# Minibinder design against Leptolinea thioredoxin

The target is thioredoxin from Leptolinea.

Target sequence: MSNVQFLQSADYAKKVEKSTRPVILDFGAEWCSPCKRLSPILENLAAEWTGKVDVFSVDADSSSDLVMRYGVMSLPTLVLIKSGKEVTRVVGLQNKEKLIAHFTPHL

Starting binder sequence: NFYLFIYLLFKLIDKFFKKFMKKYMKKFKKLLKAIKKLEKKNPKKVKKLEEKLEKEKKLLKPLLKFFFKFQQFMQEFLELLP

The predicted pose of the binder on its target:
């Protein structure tokens, strides 16, 4: 069972904008090699953060509106959103320890 | 040397492309803000802005895909250089 589900653009308002929990959006694409390397790392983190942080994948090819909304300029990019507003982001492939260190102060 | 020239060329193209895409994304964000601000106050103007937003989205979608694929190609190519 995956702890990181794909976010459909139609679900953005309910699952992200109006969410009461922190949300991490993982912007990536099927053809993006570093995105595929990040995926298992993020799945592991999402499992550890069950109930505390909702983590979704965003397909940059099908959700160009979200890419433009958040000004995503490279893949992968992880965006942390709290109360419908971006609080921080991580650009590029990073190991688990760096992701924990970056996001934990904002959770 | 030739490899350094190619590296610098890719960096220049990437810098130019990023600047171009940032300008378009900023325009797109402004349209989103305008639509949200007028959402219930002026339905006809909102409809016109939504049509403009959709037109911009259709123009930008292939550019975004190309932009991200170019960045990945550049990175993979540079990893092959000594």
């Amino acid at each position: 069972m995956s702890n990181v589900q794909f976010l459909q653009s139609a679900d953005y308002a309910k699952k992200v904008e109006k969410s009461t929990r922190p949300v991490i959006l993982d912007f990536g694409a099927e053809w993006c090699s570093p995105c595929k390397r990040l995926s298992p790392i993020l799945e592991n983190l999402a499992a550890e953060w069950t109930g505390k942080v909702d983590v979704f994948s965003v397909d940059a090819d099908s959700s160009s509106d979200l890419v433009m909304r958040y000004g995503v300029m490279s893949l992968p990019t992880l965006v942390l959103i709290k109360s419908g507003k971006e609080v921080t982001r991580v650009v590029g492939l990073q190991n688990k320890e760096k992701l924990i260190a970056h996001f934990t102060p904002h959770l | 040397n030739f490899y350094l020239f190619i590296y610098l060329l890719f960096k220049l193209i990437d810098k130019f492309f990023k600047k171009f895409m940032k300008k378009y994304m900023k325009k797109f964000k402004k349209l989103l803000k305008a639509i949200k601000k007028l959402e219930k106050k002026n339905p006809k103007k909102v409809k016109k802005l939504e049509e403009k937003l959709e037109k911009e989205k259709k123009l930008l979608k292939p550019l975004l895909k190309f932009f991200f694929k170019f960045q990945q190609f550049m990175q993979e190519f540079l990893e092959l250089l000594p």

All structures and binding outcomes here are computed by a model, and none is measured.

## Around target Met68

Step 1 makes three replacements in the starting binder: K22P, F28E and L60S. Lys22 grazes target Met73, Phe28 lies against target Asp65 and Met68, and Leu60 also rests on Met68. Predicted binding is reduced. Glu28 keeps only Met68, while Pro22 and Ser60 hardly reach the target. Binder Met21 picks up Met68, but Lys57 and Leu64 lose it. Thinner hydrophobic cover, an acid near Asp65 and a proline in helix 1 could each contribute.

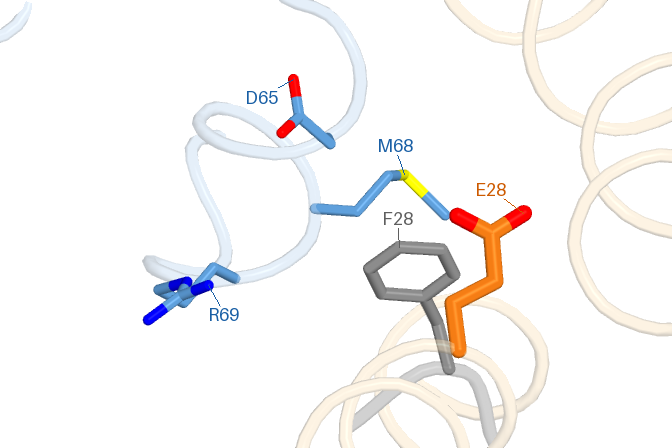
F28E beside target Asp65, Met68 and Arg69, with the old side chain gray, the new one orange and target residues blue. In every panel, a dashed line is a polar contact in that particular model; the discussion ignores those that don't recur across predictions.

Step 2 pairs K18V with L64I. Binder Lys18 lies along target Met73, and Leu64 sits against target Ser64, Val67 and Met68. Predicted affinity falls. Ile64 keeps the same partners, but Val18 only brushes Met73, and binder Gln71 loses its hydrogen bond to the Met73 backbone. Valine may be too short, or the branched isoleucine may shift helix 2.

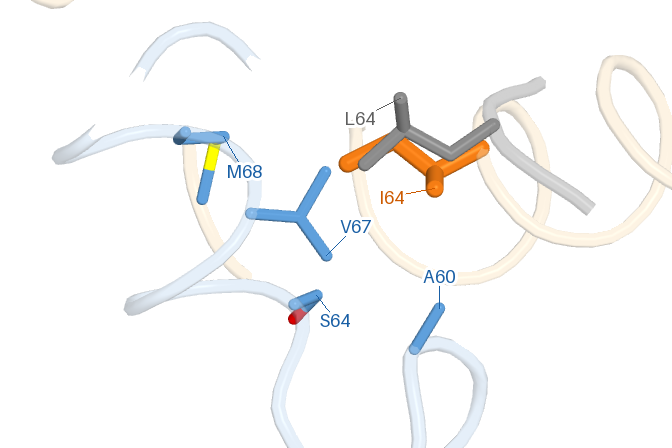
L64I with target Ala60, Ser64, Val67 and Met68.

In step 3, the lone replacement K29P changes a lysine that skims the target from Met68 to Gly71. Computed binding goes down. Pro29 remains marginal to the interface, yet binder Lys18, Lys61 and Leu64 all lose contacts. Proline cannot donate a helical backbone hydrogen bond, so it probably distorts helix 1 and disturbs packing farther away.

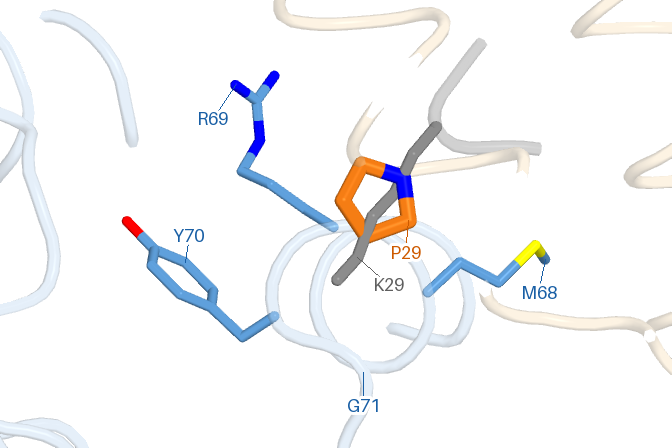
K29P next to target Met68, Arg69, Tyr70 and Gly71.

## Helix 2, from target Ser64 to the Trp31 and Met73 loops

Step 4 combines F28D, F67R and K69R. Binder Phe28 covers target Asp65 and Met68, Phe67 meets target Met73, and Lys69 leans on target Trp31. Predicted binding is sharply reduced. The model cannot place the binder reliably, so there are no new contacts to interpret. Trading two interface aromatics for charged side chains is a plausible cause.

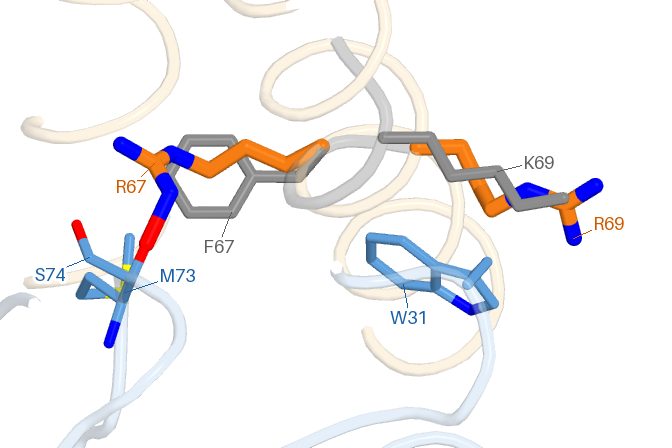
F67R and K69R with target Trp31, Met73 and Ser74.

Step 5 brings K22I, L60Q and Q72N. Binder Lys22 is at the fringe of target Met73, Leu60 touches target Met68, and Gln72 lightly contacts the target from Trp31 to Pro34. Predicted binding is essentially unchanged, so the starting design remains the running best. Ile22 settles on Met73, Gln60 retains Met68, and Asn72 meets Trp31. These modest gains may count for little, or may offset the loss of leucine's hydrophobicity.

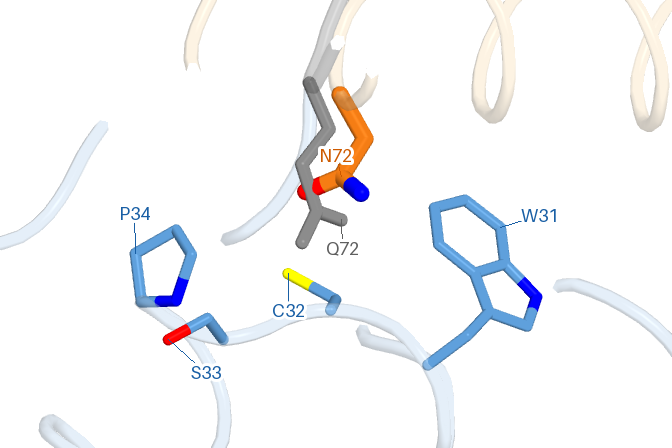
Q72N near target Trp31, Cys32, Ser33 and Pro34.

The replacements in step 6 are K61Q, F67Y and F68M. Binder Lys61 touches target Ser64, Phe67 touches target Met73, and Phe68 nestles among target Trp31, Val67, Val72, Met73, Ser74 and Leu75. Computed binding holds about level. Gln61 adds Met68, Tyr67 keeps Met73, and Met68 of the binder fills much of the hydrophobic site, though it misses Val67 and Ser74. Binder Gln71 loses its hydrogen bond, while Lys65 gains a salt bridge to target Asp61, so the changes may balance.

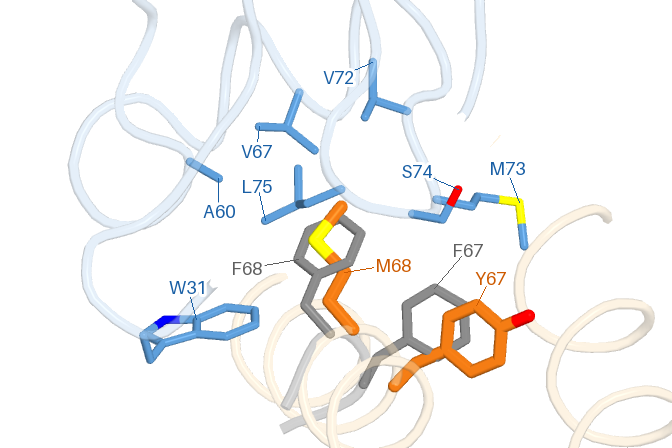
F68M and F67Y among target Trp31, Val67, Val72, Met73 and Leu75.

Step 7 tests F16K with Q71E. Binder Phe16 has no stable target contact, whereas Gln71 hydrogen-bonds to the target's Met73 backbone and lies against Ser74. The variant underperforms in silico. Neither new residue holds onto the target, and binder Lys18, Lys57 and Lys61 lose packing. The missing hydrogen bond may matter, but so may an effect of Lys16 on the binder's own fold, and this step cannot separate them.

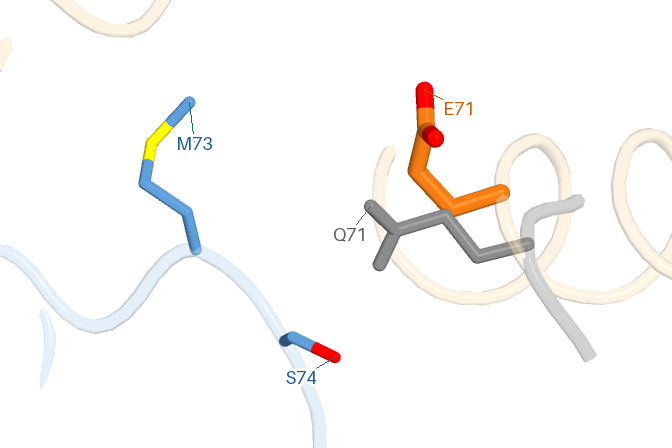
Q71E beside target Met73 and Ser74.

Step 8 is L64F alone, at the leucine that spans target Ser64, Val67 and Met68. Predicted affinity drops. Phe64 touches only Met68, and binder Lys61 comes off Ser64, although Lys65 forms a salt bridge with target Asp61. The rigid ring probably fits this spot less well than leucine, reaching less of the surface despite being larger.

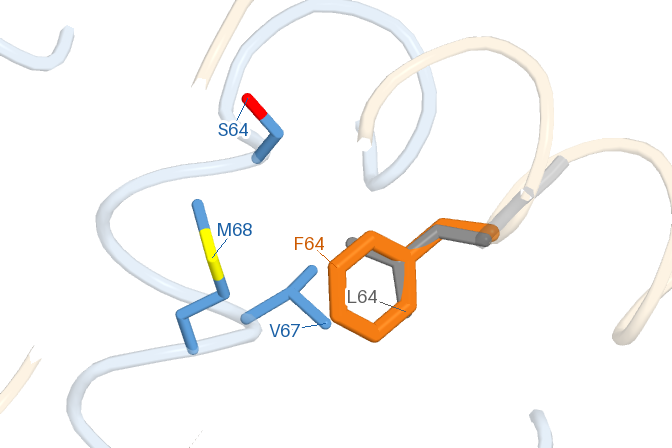
L64F with target Ser64, Val67 and Met68.

Step 9 introduces F28L, K57R and K61F. Binder Phe28 and Lys57 both rest on target Asp65 and Met68, and Lys61 rests on target Ser64. Computed binding goes down. Arg57 keeps its partners and Phe61 spreads over target Ala60, Asp61, Ser64, Val67 and Met68. However, Leu28 scarcely reaches Met68, binder Leu64 loses Val67 and Met68, and Phe67 loses Met73. The new ring may be displacing useful packing while the smaller Leu28 leaves a gap.

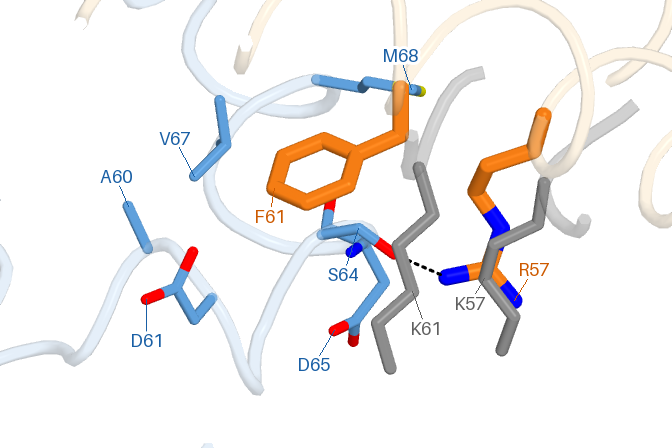
K61F and K57R facing target Ala60, Asp61, Ser64, Asp65, Val67 and Met68.

Step 10 repeats F67Y and F68M without changing Lys61. Binder Phe67 contacts target Met73, and Phe68 occupies the site between target Trp31 and Leu75. Predicted binding stays about the same. Tyr67 keeps Met73, and the new methionine again reaches Trp31, Val72, Met73 and Leu75. A flexible hydrophobic side chain seems able to substitute for the ring here, with no evident advantage.

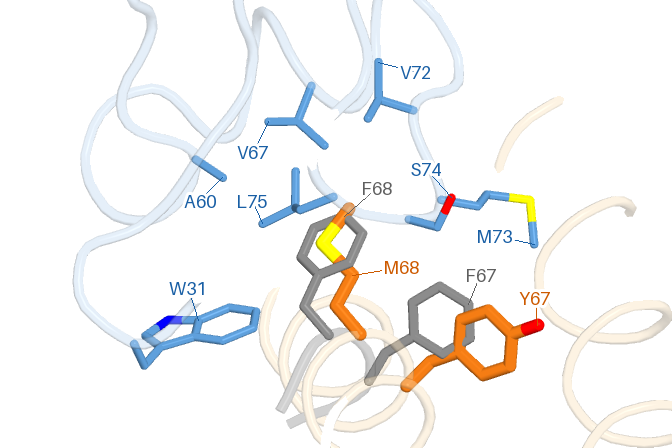
F68M and F67Y with target Trp31, Val72, Met73, Ser74 and Leu75.

Step 11 groups K65H, F68V and Q72V. Binder Lys65 lies against target Asp61, Phe68 fills its hydrophobic site, and Gln72 skirts the target's Trp31 loop. Predicted affinity barely moves. Val68 retains only Met73 and Leu75, but Val72 of the binder now covers Trp31, Cys32, Pro34 and Leu75. His65 hydrogen-bonds to Asp61, and binder Glu79 pairs with target Arg37. These gains may compensate for the smaller residue at position 68. The starting design is still the running best.

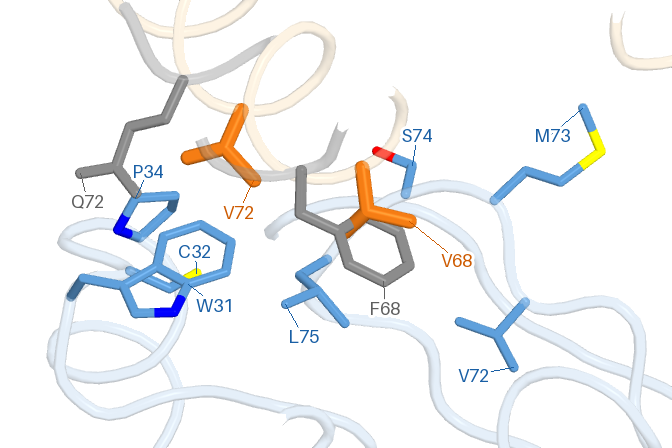
F68V and Q72V near target Trp31, Cys32, Pro34, Met73 and Leu75.

## Target Asp65 to Arg69 and the neighboring loop

Step 12 applies F28M and K57Q to two binder residues that each contact target Asp65 and Met68. Predicted binding is reduced. Met28 keeps only Met68, Gln57 keeps only Asp65, and binder Leu64 slips off Met68. Looser packing around that methionine is a likely cause, and removing a positive charge near Asp65 may add to it.

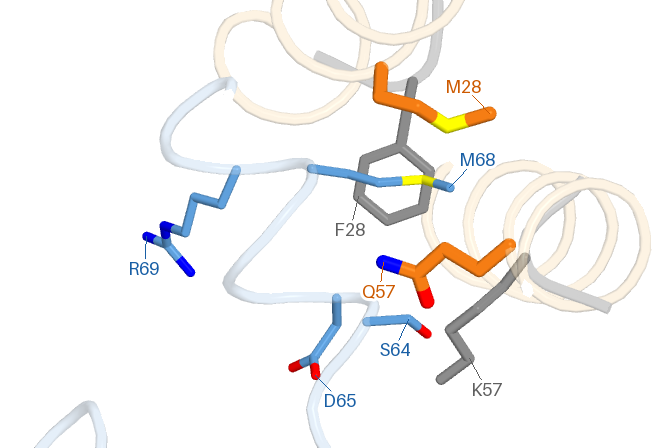
K57Q and F28M with target Ser64, Asp65, Met68 and Arg69.

Step 13 couples F17M with L32E. Binder Phe17 makes no lasting target contact, and Leu32 lies against target Arg69. Predicted affinity rises, and this design becomes the running best. Glu32 preserves the packing and adds a salt bridge to Arg69, while Met17 stays out of the interface. The charge pair is the likelier explanation, though neither replacement is tested alone.

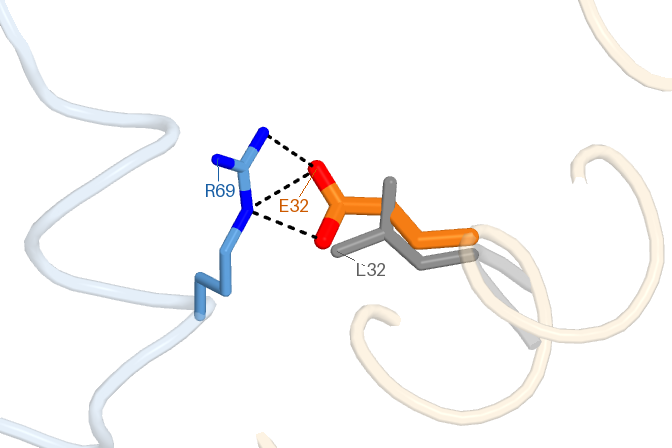
L32E beside target Arg69.

Step 14 makes E32K, F67P and F68Y in the new running best. Binder Glu32 pairs with target Arg69, Phe67 touches target Met73, and Phe68 sits in the site bordered by target Trp31 and Leu75. Computed binding goes down steeply. No dependable bound arrangement emerges. Lysine could repel Arg69, proline could bend helix 2, and tyrosine's hydroxyl may suit the hydrophobic site poorly, but their shares are unknown.

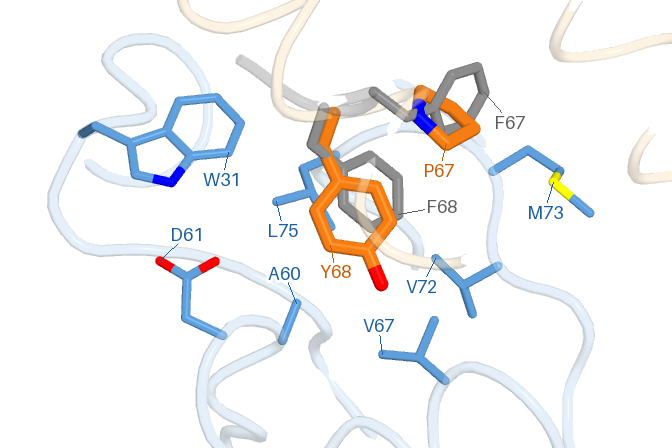
F68Y and F67P with target Trp31, Val67, Val72, Met73 and Leu75.

Step 15 is the single replacement K29Q. In the running best, binder Lys29 rests against target Arg69. The variant outperforms it in silico and is carried forward. Gln29 keeps that contact and hydrogen-bonds to the backbone of target Met68 and Arg69. Binder Gln72 also gains a bond to the target's Trp31 backbone while leaving Pro34. A neutral amide probably helps by satisfying exposed backbone groups without putting a positive charge beside the arginine.

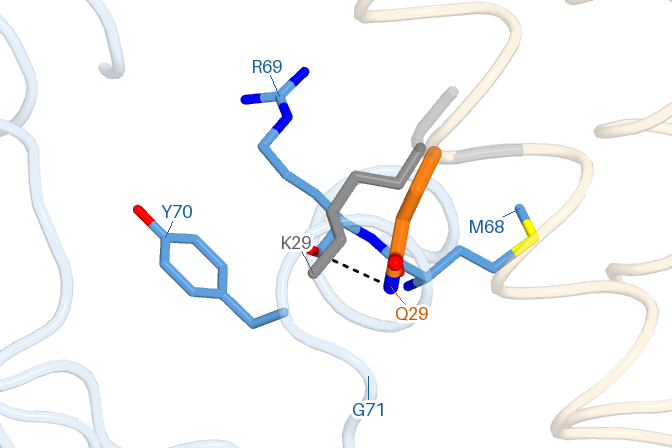
K29Q next to target Met68, Arg69, Tyr70 and Gly71.

## Around target Ser33 and Ser74

Step 16 combines Q71E, Q72N and Q75F. Binder Gln71 hydrogen-bonds to the target's Met73 backbone, Gln72 bonds to the Trp31 backbone and touches Trp31 and Cys32, and Gln75 has no consistent partner. Predicted binding is improved, and all three replacements join the running best. Glu71 hydrogen-bonds to target Ser74, Asn72 to the backbone of Trp31 and Ser33, and Phe75 lies across Ser33, Pro34 and Arg37. Binder Lys18 and Glu76 gain bonds to Ser74 and Ser33 respectively, while Met25, Leu64 and Phe67 lose some packing.

Phe75 covers additional surface and may drive the gain, but no variant isolates it. Q71E and Q72N brought no gain with other partners in steps 7 and 5, so any benefit from them may depend on context.

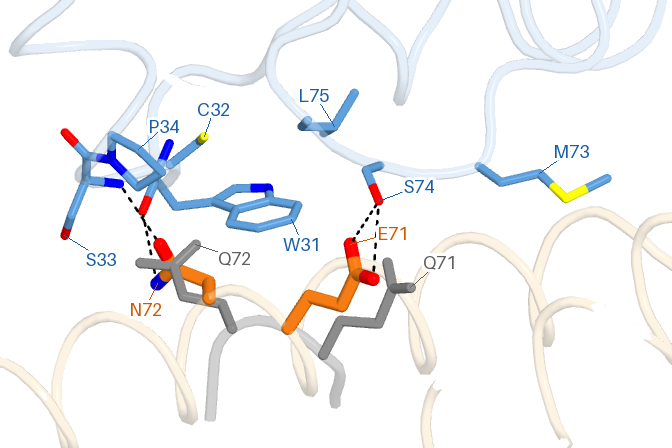
Q72N and Q71E with target Trp31, Cys32, Ser33, Pro34, Met73 and Ser74.

Step 17 tests E71Y, at the glutamate that packs against and hydrogen-bonds to target Ser74. Predicted affinity falls sharply. Tyr71 still touches Ser74 but forms no hydrogen bond, and binder Lys18 loses its own bond to that serine. Binder Phe67 regains target Met73, while Lys22 loses it and Lys57 leaves Met68. The bulky ring probably disrupts a compact polar network around Ser74.

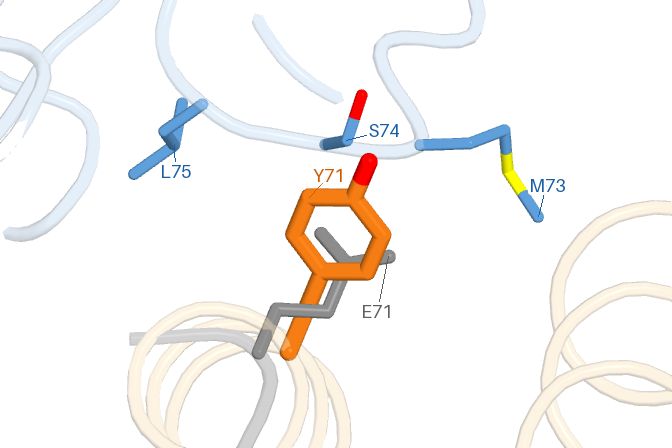
E71Y beside target Met73, Ser74 and Leu75.

## The resulting complex

The best design overall comes from step 16 and carries F17M, K29Q, L32E, Q71E, Q72N and Q75F. Its predicted binding is greatly improved over the start, and its interface is modelled with confidence.

Final binder sequence: NFYLFIYLLFKLIDKFMKKFMKKYMKKFQKLEKAIKKLEKKNPKKVKKLEEKLEKEKKLLKPLLKFFFKFENFMFEFLELLP

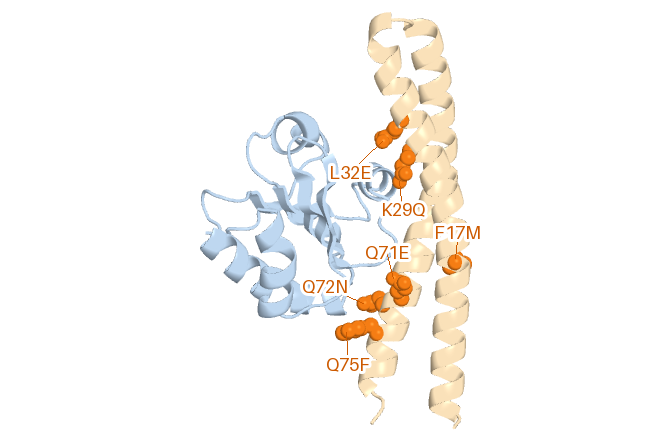
The whole final complex, with the target pale blue, the binder pale orange and side chains that differ from the start as orange spheres.

## What the target wants from a binder

The predictions favor hydrophobic cover over target Met68, Met73 and the site between Trp31 and Leu75. Binder Phe28, Leu64 and Phe68 supply much of it, supported by Met25, Leu60 and the long lysines at 18 and 57. Every variant that replaces Phe28 or Leu64 underperforms in silico, although only L64F is tested alone. Position 68 is more forgiving, accepting methionine or valine alongside other replacements.

Around this center, the predictions favor well-matched polar groups: an acid at binder position 32 for target Arg69, a neutral amide at 29 for the nearby backbone, glutamate at 71 for Ser74, and a small amide at 72 for the Trp31 loop. An aromatic at 75 covers target Pro34 and Arg37, though its benefit is seen only together with the replacements at 71 and 72. Binder Lys36, Lys65 and Glu79 complement target Glu17, Asp61 and Arg37 respectively.

The predictions argue against prolines within the helices, bulky rings at binder positions 64 and 71, and, less directly, charged replacements for the interface phenylalanines or a positive charge facing target Arg69.